The starting design was a 63-residue helical minibinder that lay with its first two helices against a thioesterase domain-containing protein from Bacillales.

Target sequence: MELNKAKTSSTFIDYMGFTSTMTDKFELDLSLQQHLLQDDGTIHPGVFSTMIDISMGATISVETKSFATTINLNLSFFDLSPREHYQAETKILNQEGKYVTAEGMIFSQDGVLIAKGIGTFKATPIKKG

Starting binder sequence: SRIAPVFLHLARELLGNARTERAARNIYREIHDQMVMHGNTPAELRELRRIFERMMRRIRAAQ

Modelled complex:
Amino acid sequence: MELNKAKTSSTFIDYMGFTSTMTDKFELDLSLQQHLLQDDGTIHPGVFSTMIDISMGATISVETKSFATTINLNLSFFDLSPREHYQAETKILNQEGKYVTAEGMIFSQDGVLIAKGIGTFKATPIKKG
Amino acid sequence: SRIAPVFLHLARELLGNARTERAARNIYREIHDQMVMHGNTPAELRELRRIFERMMRRIRAAQ
Repeated sequence: MELNKAKTSSTFIDYMGFTSTMTDKFELDLSLQQHLLQDDGTIHPGVFSTMIDISMGATISVETKSFATTINLNLSFFDLSPREHYQAETKILNQEGKYVTAEGMIFSQDGVLIAKGIGTFKATPIKKG
Repeated sequence: SRIAPVFLHLARELLGNARTERAARNIYREIHDQMVMHGNTPAELRELRRIFERMMRRIRAAQ
């Protein structure tokens, strides 16, 4: 029995297998993994919840030069049928002081809206010199 | 880590604009502590250190 690599497979987020890139904006993608499917063949909605939260927090952090912490998320799941590939998009809607409201969306490769969320984040500024 | 690119992007931008050694050290410390808290790997932390050291050399050369 091999236990010494449990760290990479033991966290829920690492288990999902998201891929990210950072160029001029943060991009988050997922190629479907079979272990994410429920017994009925649908994708567990927690996958999209996590994907939206990461995308929104990361986008806010980049845009506001801050450390973003989730306060709340409200989510709608429109289609849990498995697709081959997903990408997240985030739109910042408003900012009042440290509090940022954002909208997150998950699209399949064919452009179908899979899930959508709105959330509030606390953006703690990174100290500047 | 999935968000390491965000921290490293912020590091390049904010350290790249830092004008004093003190400002650069403050920015480095804050990003470093966040990366540790988020479980970033030693390799990712070493990359942050390399960015910091490169920018410190730039700041020192400009003073």

All structures and outcomes came from computational prediction, and none was confirmed by experiment.

In the binder's N-terminal loop, R2 rested on target I13 and F18, formed a salt bridge with D14 and made a backbone hydrogen bond to S20. Along helix 1, binder P5, V6 and H9 covered a nonpolar patch of target M22, F26, A58 and V62. Binder L10 and L14 met target K65 and I126, and binder E13 paired with that lysine. Binder F7, E30 and Q34 gathered around target F67, while I27 and E30 of helix 2 lay along the target's C-terminal tail. This design was the first baseline.

F7L was predicted to destabilize the complex. The phenylalanine in helix 1 had rested against target F67, and a leucine may have been too small to replace that aromatic contact. The mutant could not be placed reliably, so its own contacts were unknown.

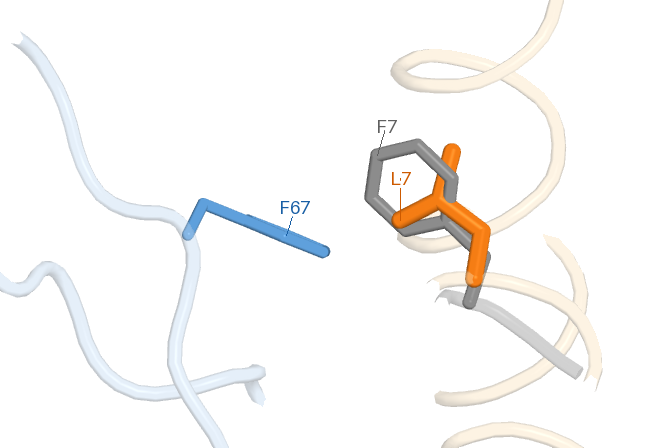
F7L beside target F67, with the old side chain in gray, the new one in orange and the target in blue. The close-ups each come from a single predicted structure, whose polar contacts are dashed; the description keeps to bonds found in a majority of the models.

With E13L, the predicted destabilization was large. Leucine could not form the salt bridge that the helix 1 glutamate had made with target K65. Losing this charge pair was a plausible cause, although no dependable binding geometry emerged to examine.

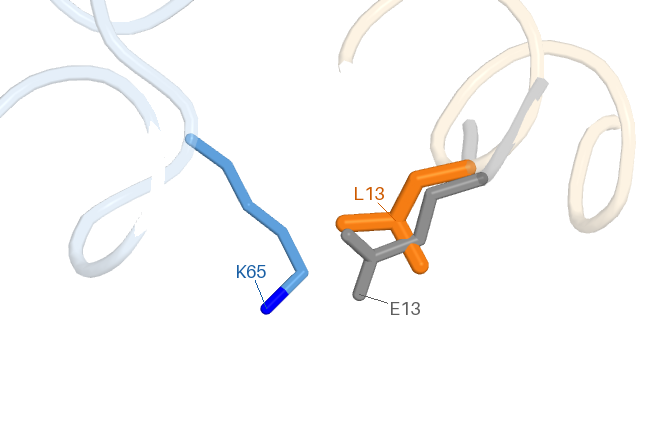
E13L next to target K65.

The double mutant E30L+I31M was also predicted to destabilize the complex strongly. In helix 2, E30 had contacted target F67, I126 and K127, whereas I31 had only grazed F67 and I126. The mutant's placement was uncertain, and the effects of the two mutations could not be separated.

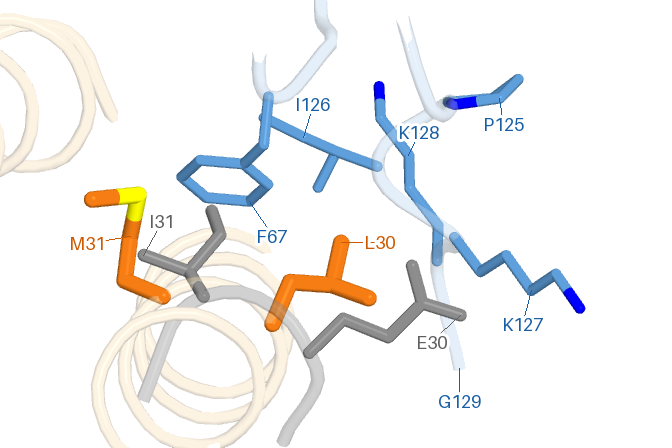
E30L+I31M with target F67 and the tail from P125 to G129.

E30Q was predicted to stabilize the complex greatly and became the baseline. The glutamine stayed against target F67 and K127, gave up the I126 contact and gained a hydrogen bond to the K127 backbone. A neutral amide, which can donate hydrogen bonds and costs less to bury than a carboxylate, probably suited this spot between an aromatic ring and the target's main chain.

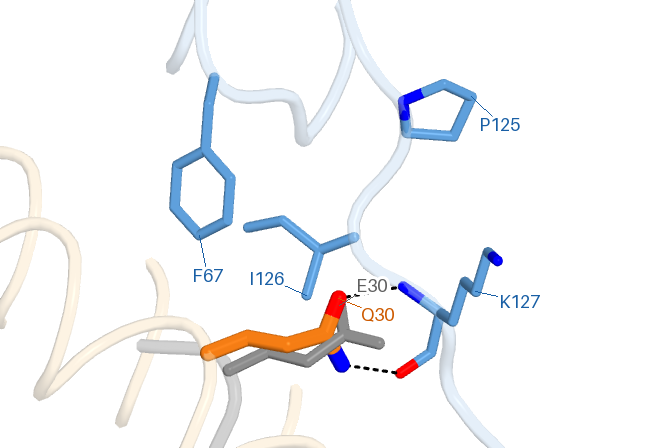
E30Q among target F67, P125, I126 and K127.

On this background, A23L was predicted to be destabilizing. The helix 2 alanine had only brushed target K128 and G129. Leucine made fuller contact with K128, but binder I27 lost its own contact with that lysine, suggesting that the added bulk displaced a useful interaction.

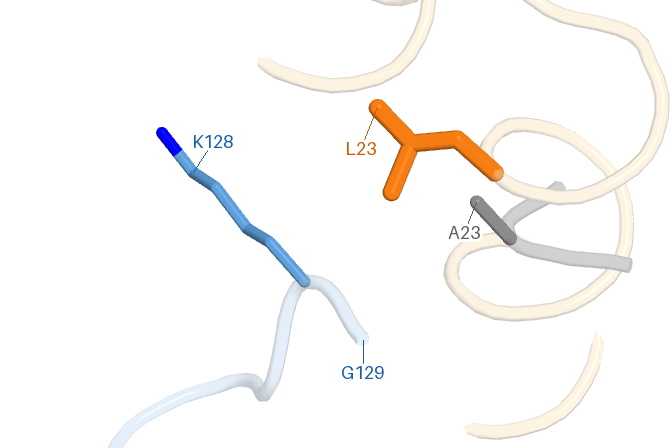
A23L near target K128 and G129.

A large loss of complex stability was predicted for L14Y. Tyrosine kept the baseline leucine's contacts with target I126 and K128 and also reached K65. One helical turn away, however, binder L10 parted from target S61 and K65, so the larger ring may have crowded its neighbor out of position.

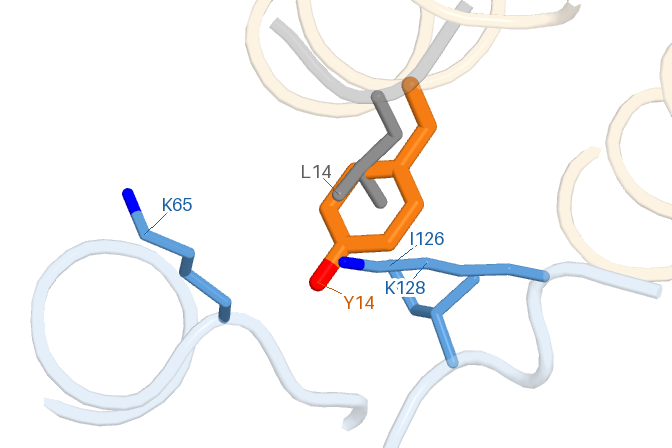
L14Y with target K65, I126 and K128.

I27E was predicted to destabilize the complex severely. The isoleucine in helix 2 had lain against target K128, and an opposite charge in its place yielded no trustworthy pose. The original contact probably relied on the hydrocarbon portion of the lysine, which a glutamate would cover poorly.

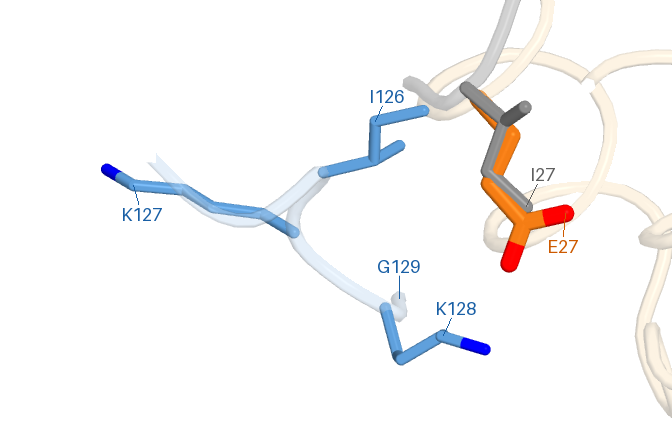
I27E alongside the target tail from I126 to G129.

For E13I, the prediction was a less stable complex. The baseline glutamate had both packed against target K65 and formed a salt bridge with it, while isoleucine scarcely reached it. As with leucine, a nonpolar side chain appeared to be a poor substitute for the charge pair.

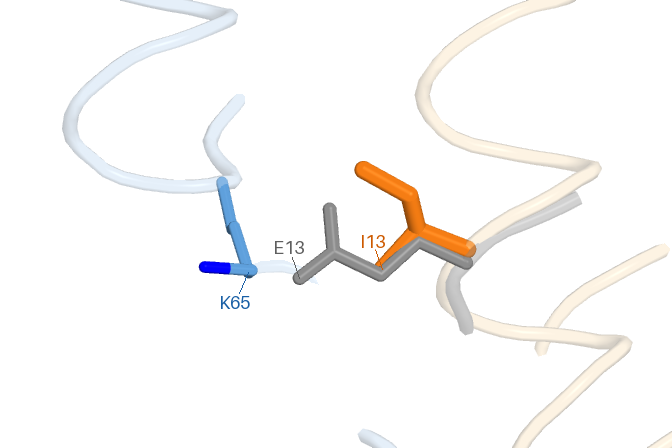
E13I and target K65.

E13R, at the same position, was likewise predicted to destabilize the complex. Arginine kept contact with target K65 and hydrogen-bonded to the V62 backbone, while binder H9 and L14 gained contacts with target V62 and K65, respectively. These gains were apparently outweighed by exchanging a salt bridge for neighboring positive charges.

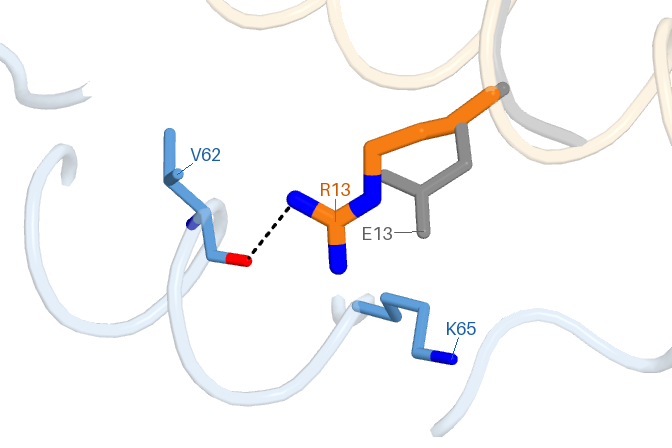
E13R with target V62 and K65.

I3A+H9F was predicted to be strongly destabilizing. In helix 1, alanine gave up the faint contacts of I3 with target F26, I54 and A58, while F9 kept the histidine's contact with target M22 and added V62. Binder R2 lost a hydrogen bond to the target F18 backbone, and binder E13 lost its salt bridge. Either mutation could have caused these wider changes.

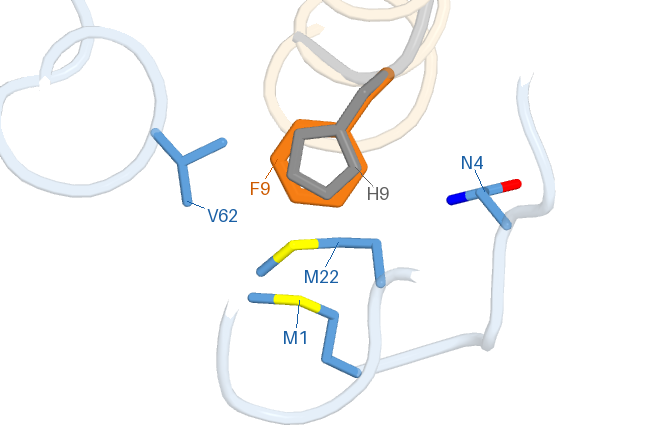
H9F near target M1, N4, M22 and V62, with the old binder superimposed on the new pose.

Together, N17E+M55A were predicted to stabilize the complex, and both joined E30Q in the baseline. Neither original residue had consistently touched the target. E17, in helix 1, just reached target K128, A55 in helix 3 stayed out of contact, and binder E13 ceased to pack against target K65. Attraction between E17 and nearby target lysines was possible, but the contacts did not explain the gain or assign it to either mutation.

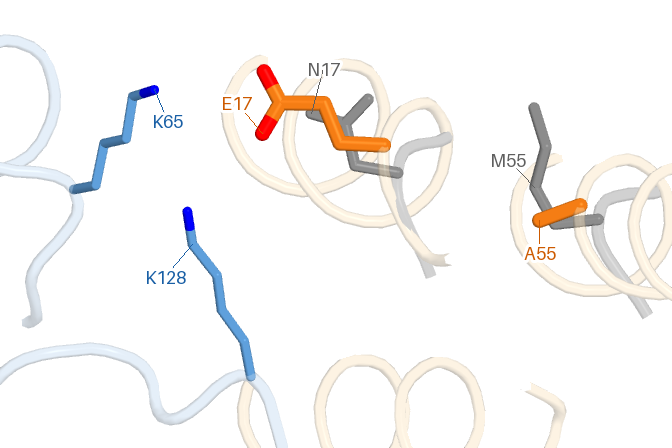
N17E+M55A, shown with target K65 and K128.

Marked destabilization was predicted for I3A+Q34M. Alanine removed a light contact with target I54, and methionine sat on target F67 as the helix 2 glutamine had. Binder L14 gained contact with target K65, but hydrogen bonds from binder R2 to target S20 and from binder N26 to the target K127 backbone disappeared. Both mutants containing I3A had thus fared badly, which cast suspicion on that mutation without isolating it.

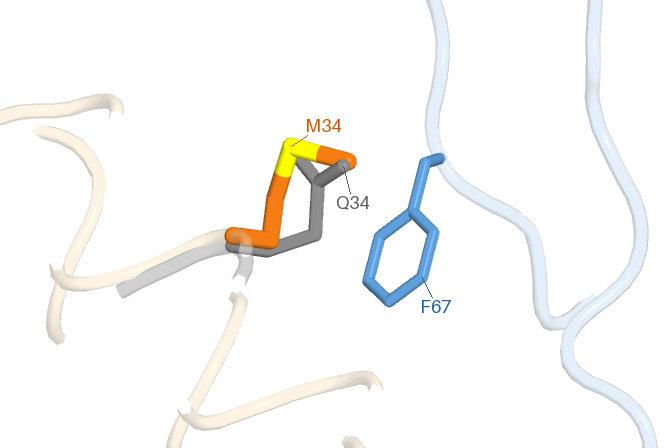
Q34M against target F67.

F7E was predicted to destabilize the complex substantially. Glutamate hardly touched target F67, the phenylalanine's former partner. The binder's N-terminal region also rearranged: I3 gained target F18, L28 and I54, but R2 lost F18 and its backbone bond to S20, and P5 left M22. Taken with F7L, this suggested that position 7 needed an aromatic ring to seat helix 1.

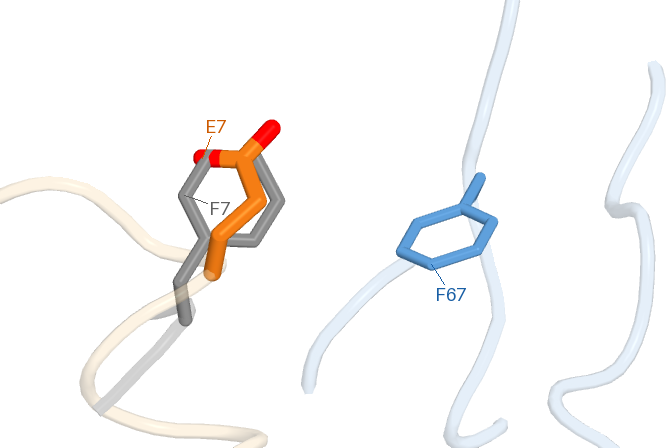
F7E beside target F67.

R2V gave a predicted stabilization of the complex and was carried into the baseline. Valine gave up the arginine's salt bridge with target D14 and its hydrogen bond to the F18 backbone, but packed against both I13 and F18 and kept the backbone bond to S20. Binder I3 also gained target A58, and binder L14 gained K128. A compact nonpolar residue seemed to fit this hydrophobic surface better than a long charged one.

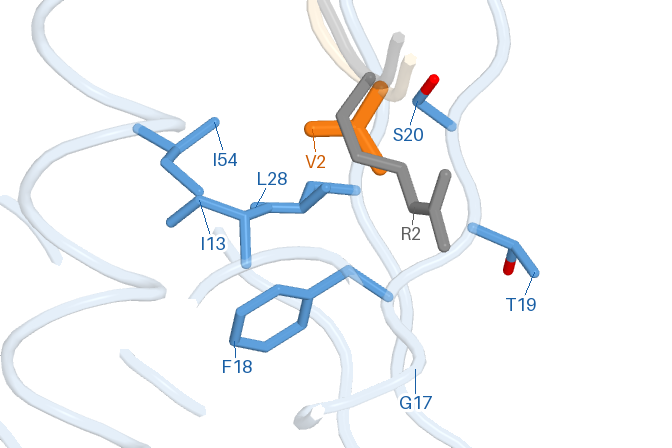
V2 replacing R2 among target I13, F18, S20, L28 and I54.

The pair V6I+Q30E was predicted to destabilize the complex. Isoleucine touched target F26, A58 and V62 just as valine had, although binder I3 lost A58. The restored glutamate kept target F67, K127 and a hydrogen bond to the K127 backbone, but lost I126. This mutant alone could not show which mutation was responsible.

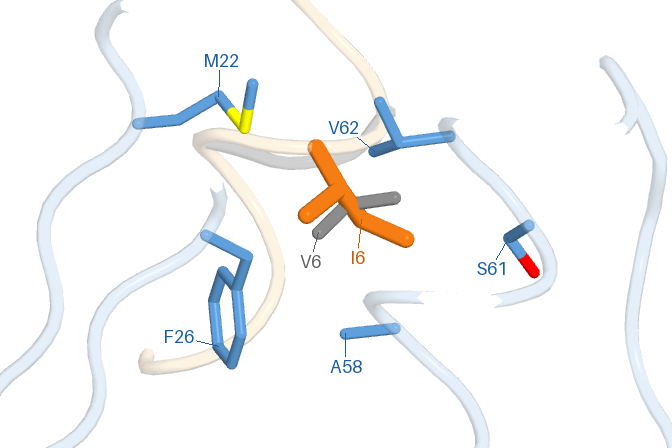
V6I with target M22, F26, A58, S61 and V62.

On its own, Q30E was also predicted to be destabilizing. Glutamate remained against target F67 and K127 but lost I126 and the backbone hydrogen bond, and binder L14 separated from target K128. The reversion was therefore unfavorable without V6I, whose own effect stayed unresolved, and it again pointed to a preference for the neutral amide.

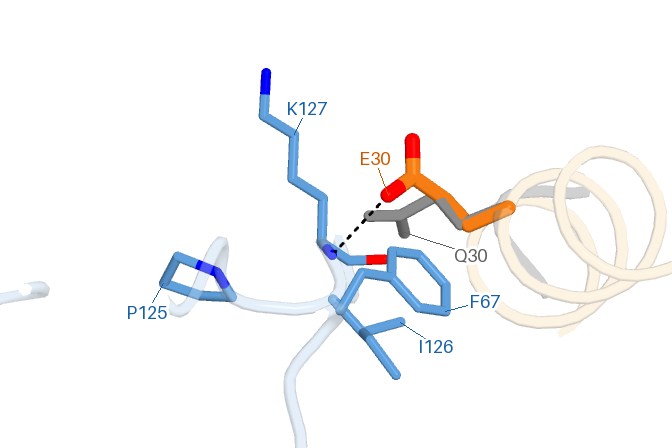
Q30E among target F67, P125, I126 and K127.

The best design overall was R2V+N17E+E30Q+M55A. It was predicted to form a far more stable complex than the starting design, and its interface was modelled with confidence.

Final binder sequence: SVIAPVFLHLARELLGEARTERAARNIYRQIHDQMVMHGNTPAELRELRRIFERAMRRIRAAQ

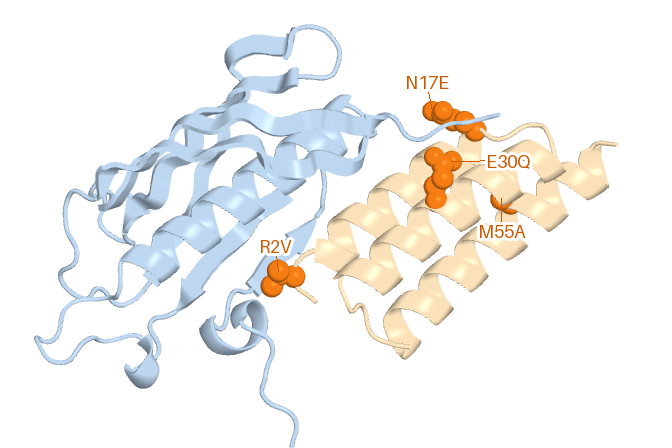
The whole final complex, with the target in pale blue, the binder in pale orange and side chains that differ from the start as orange spheres.

Against this target, the predictions favored a largely nonpolar binding face with hydrogen bonds to the target backbone at either end. At one end, a compact hydrophobic residue at binder position 2 covered target I13 and F18 while its backbone bonded to S20. Binder I3, P5, V6 and H9 occupied the patch of target M22, F26, A58 and V62, and an aromatic residue at position 7 met target F67 alongside binder I31 and Q34. At the other end, aliphatic binder L10, L14 and I27 lay on target I126 or K128, and binder N26 bonded to the G129 backbone. The clearest gain came from glutamine at position 30, bonded to the target K127 backbone. Glutamate was preferred at position 13 near target K65, although its salt bridge was not among the final contacts. The predictions disfavored leucine at positions 7 and 13, isoleucine or arginine at 13, negative charge at 7, 27 or 30, and extra bulk at 14 or 23, where new contacts came at the expense of existing ones.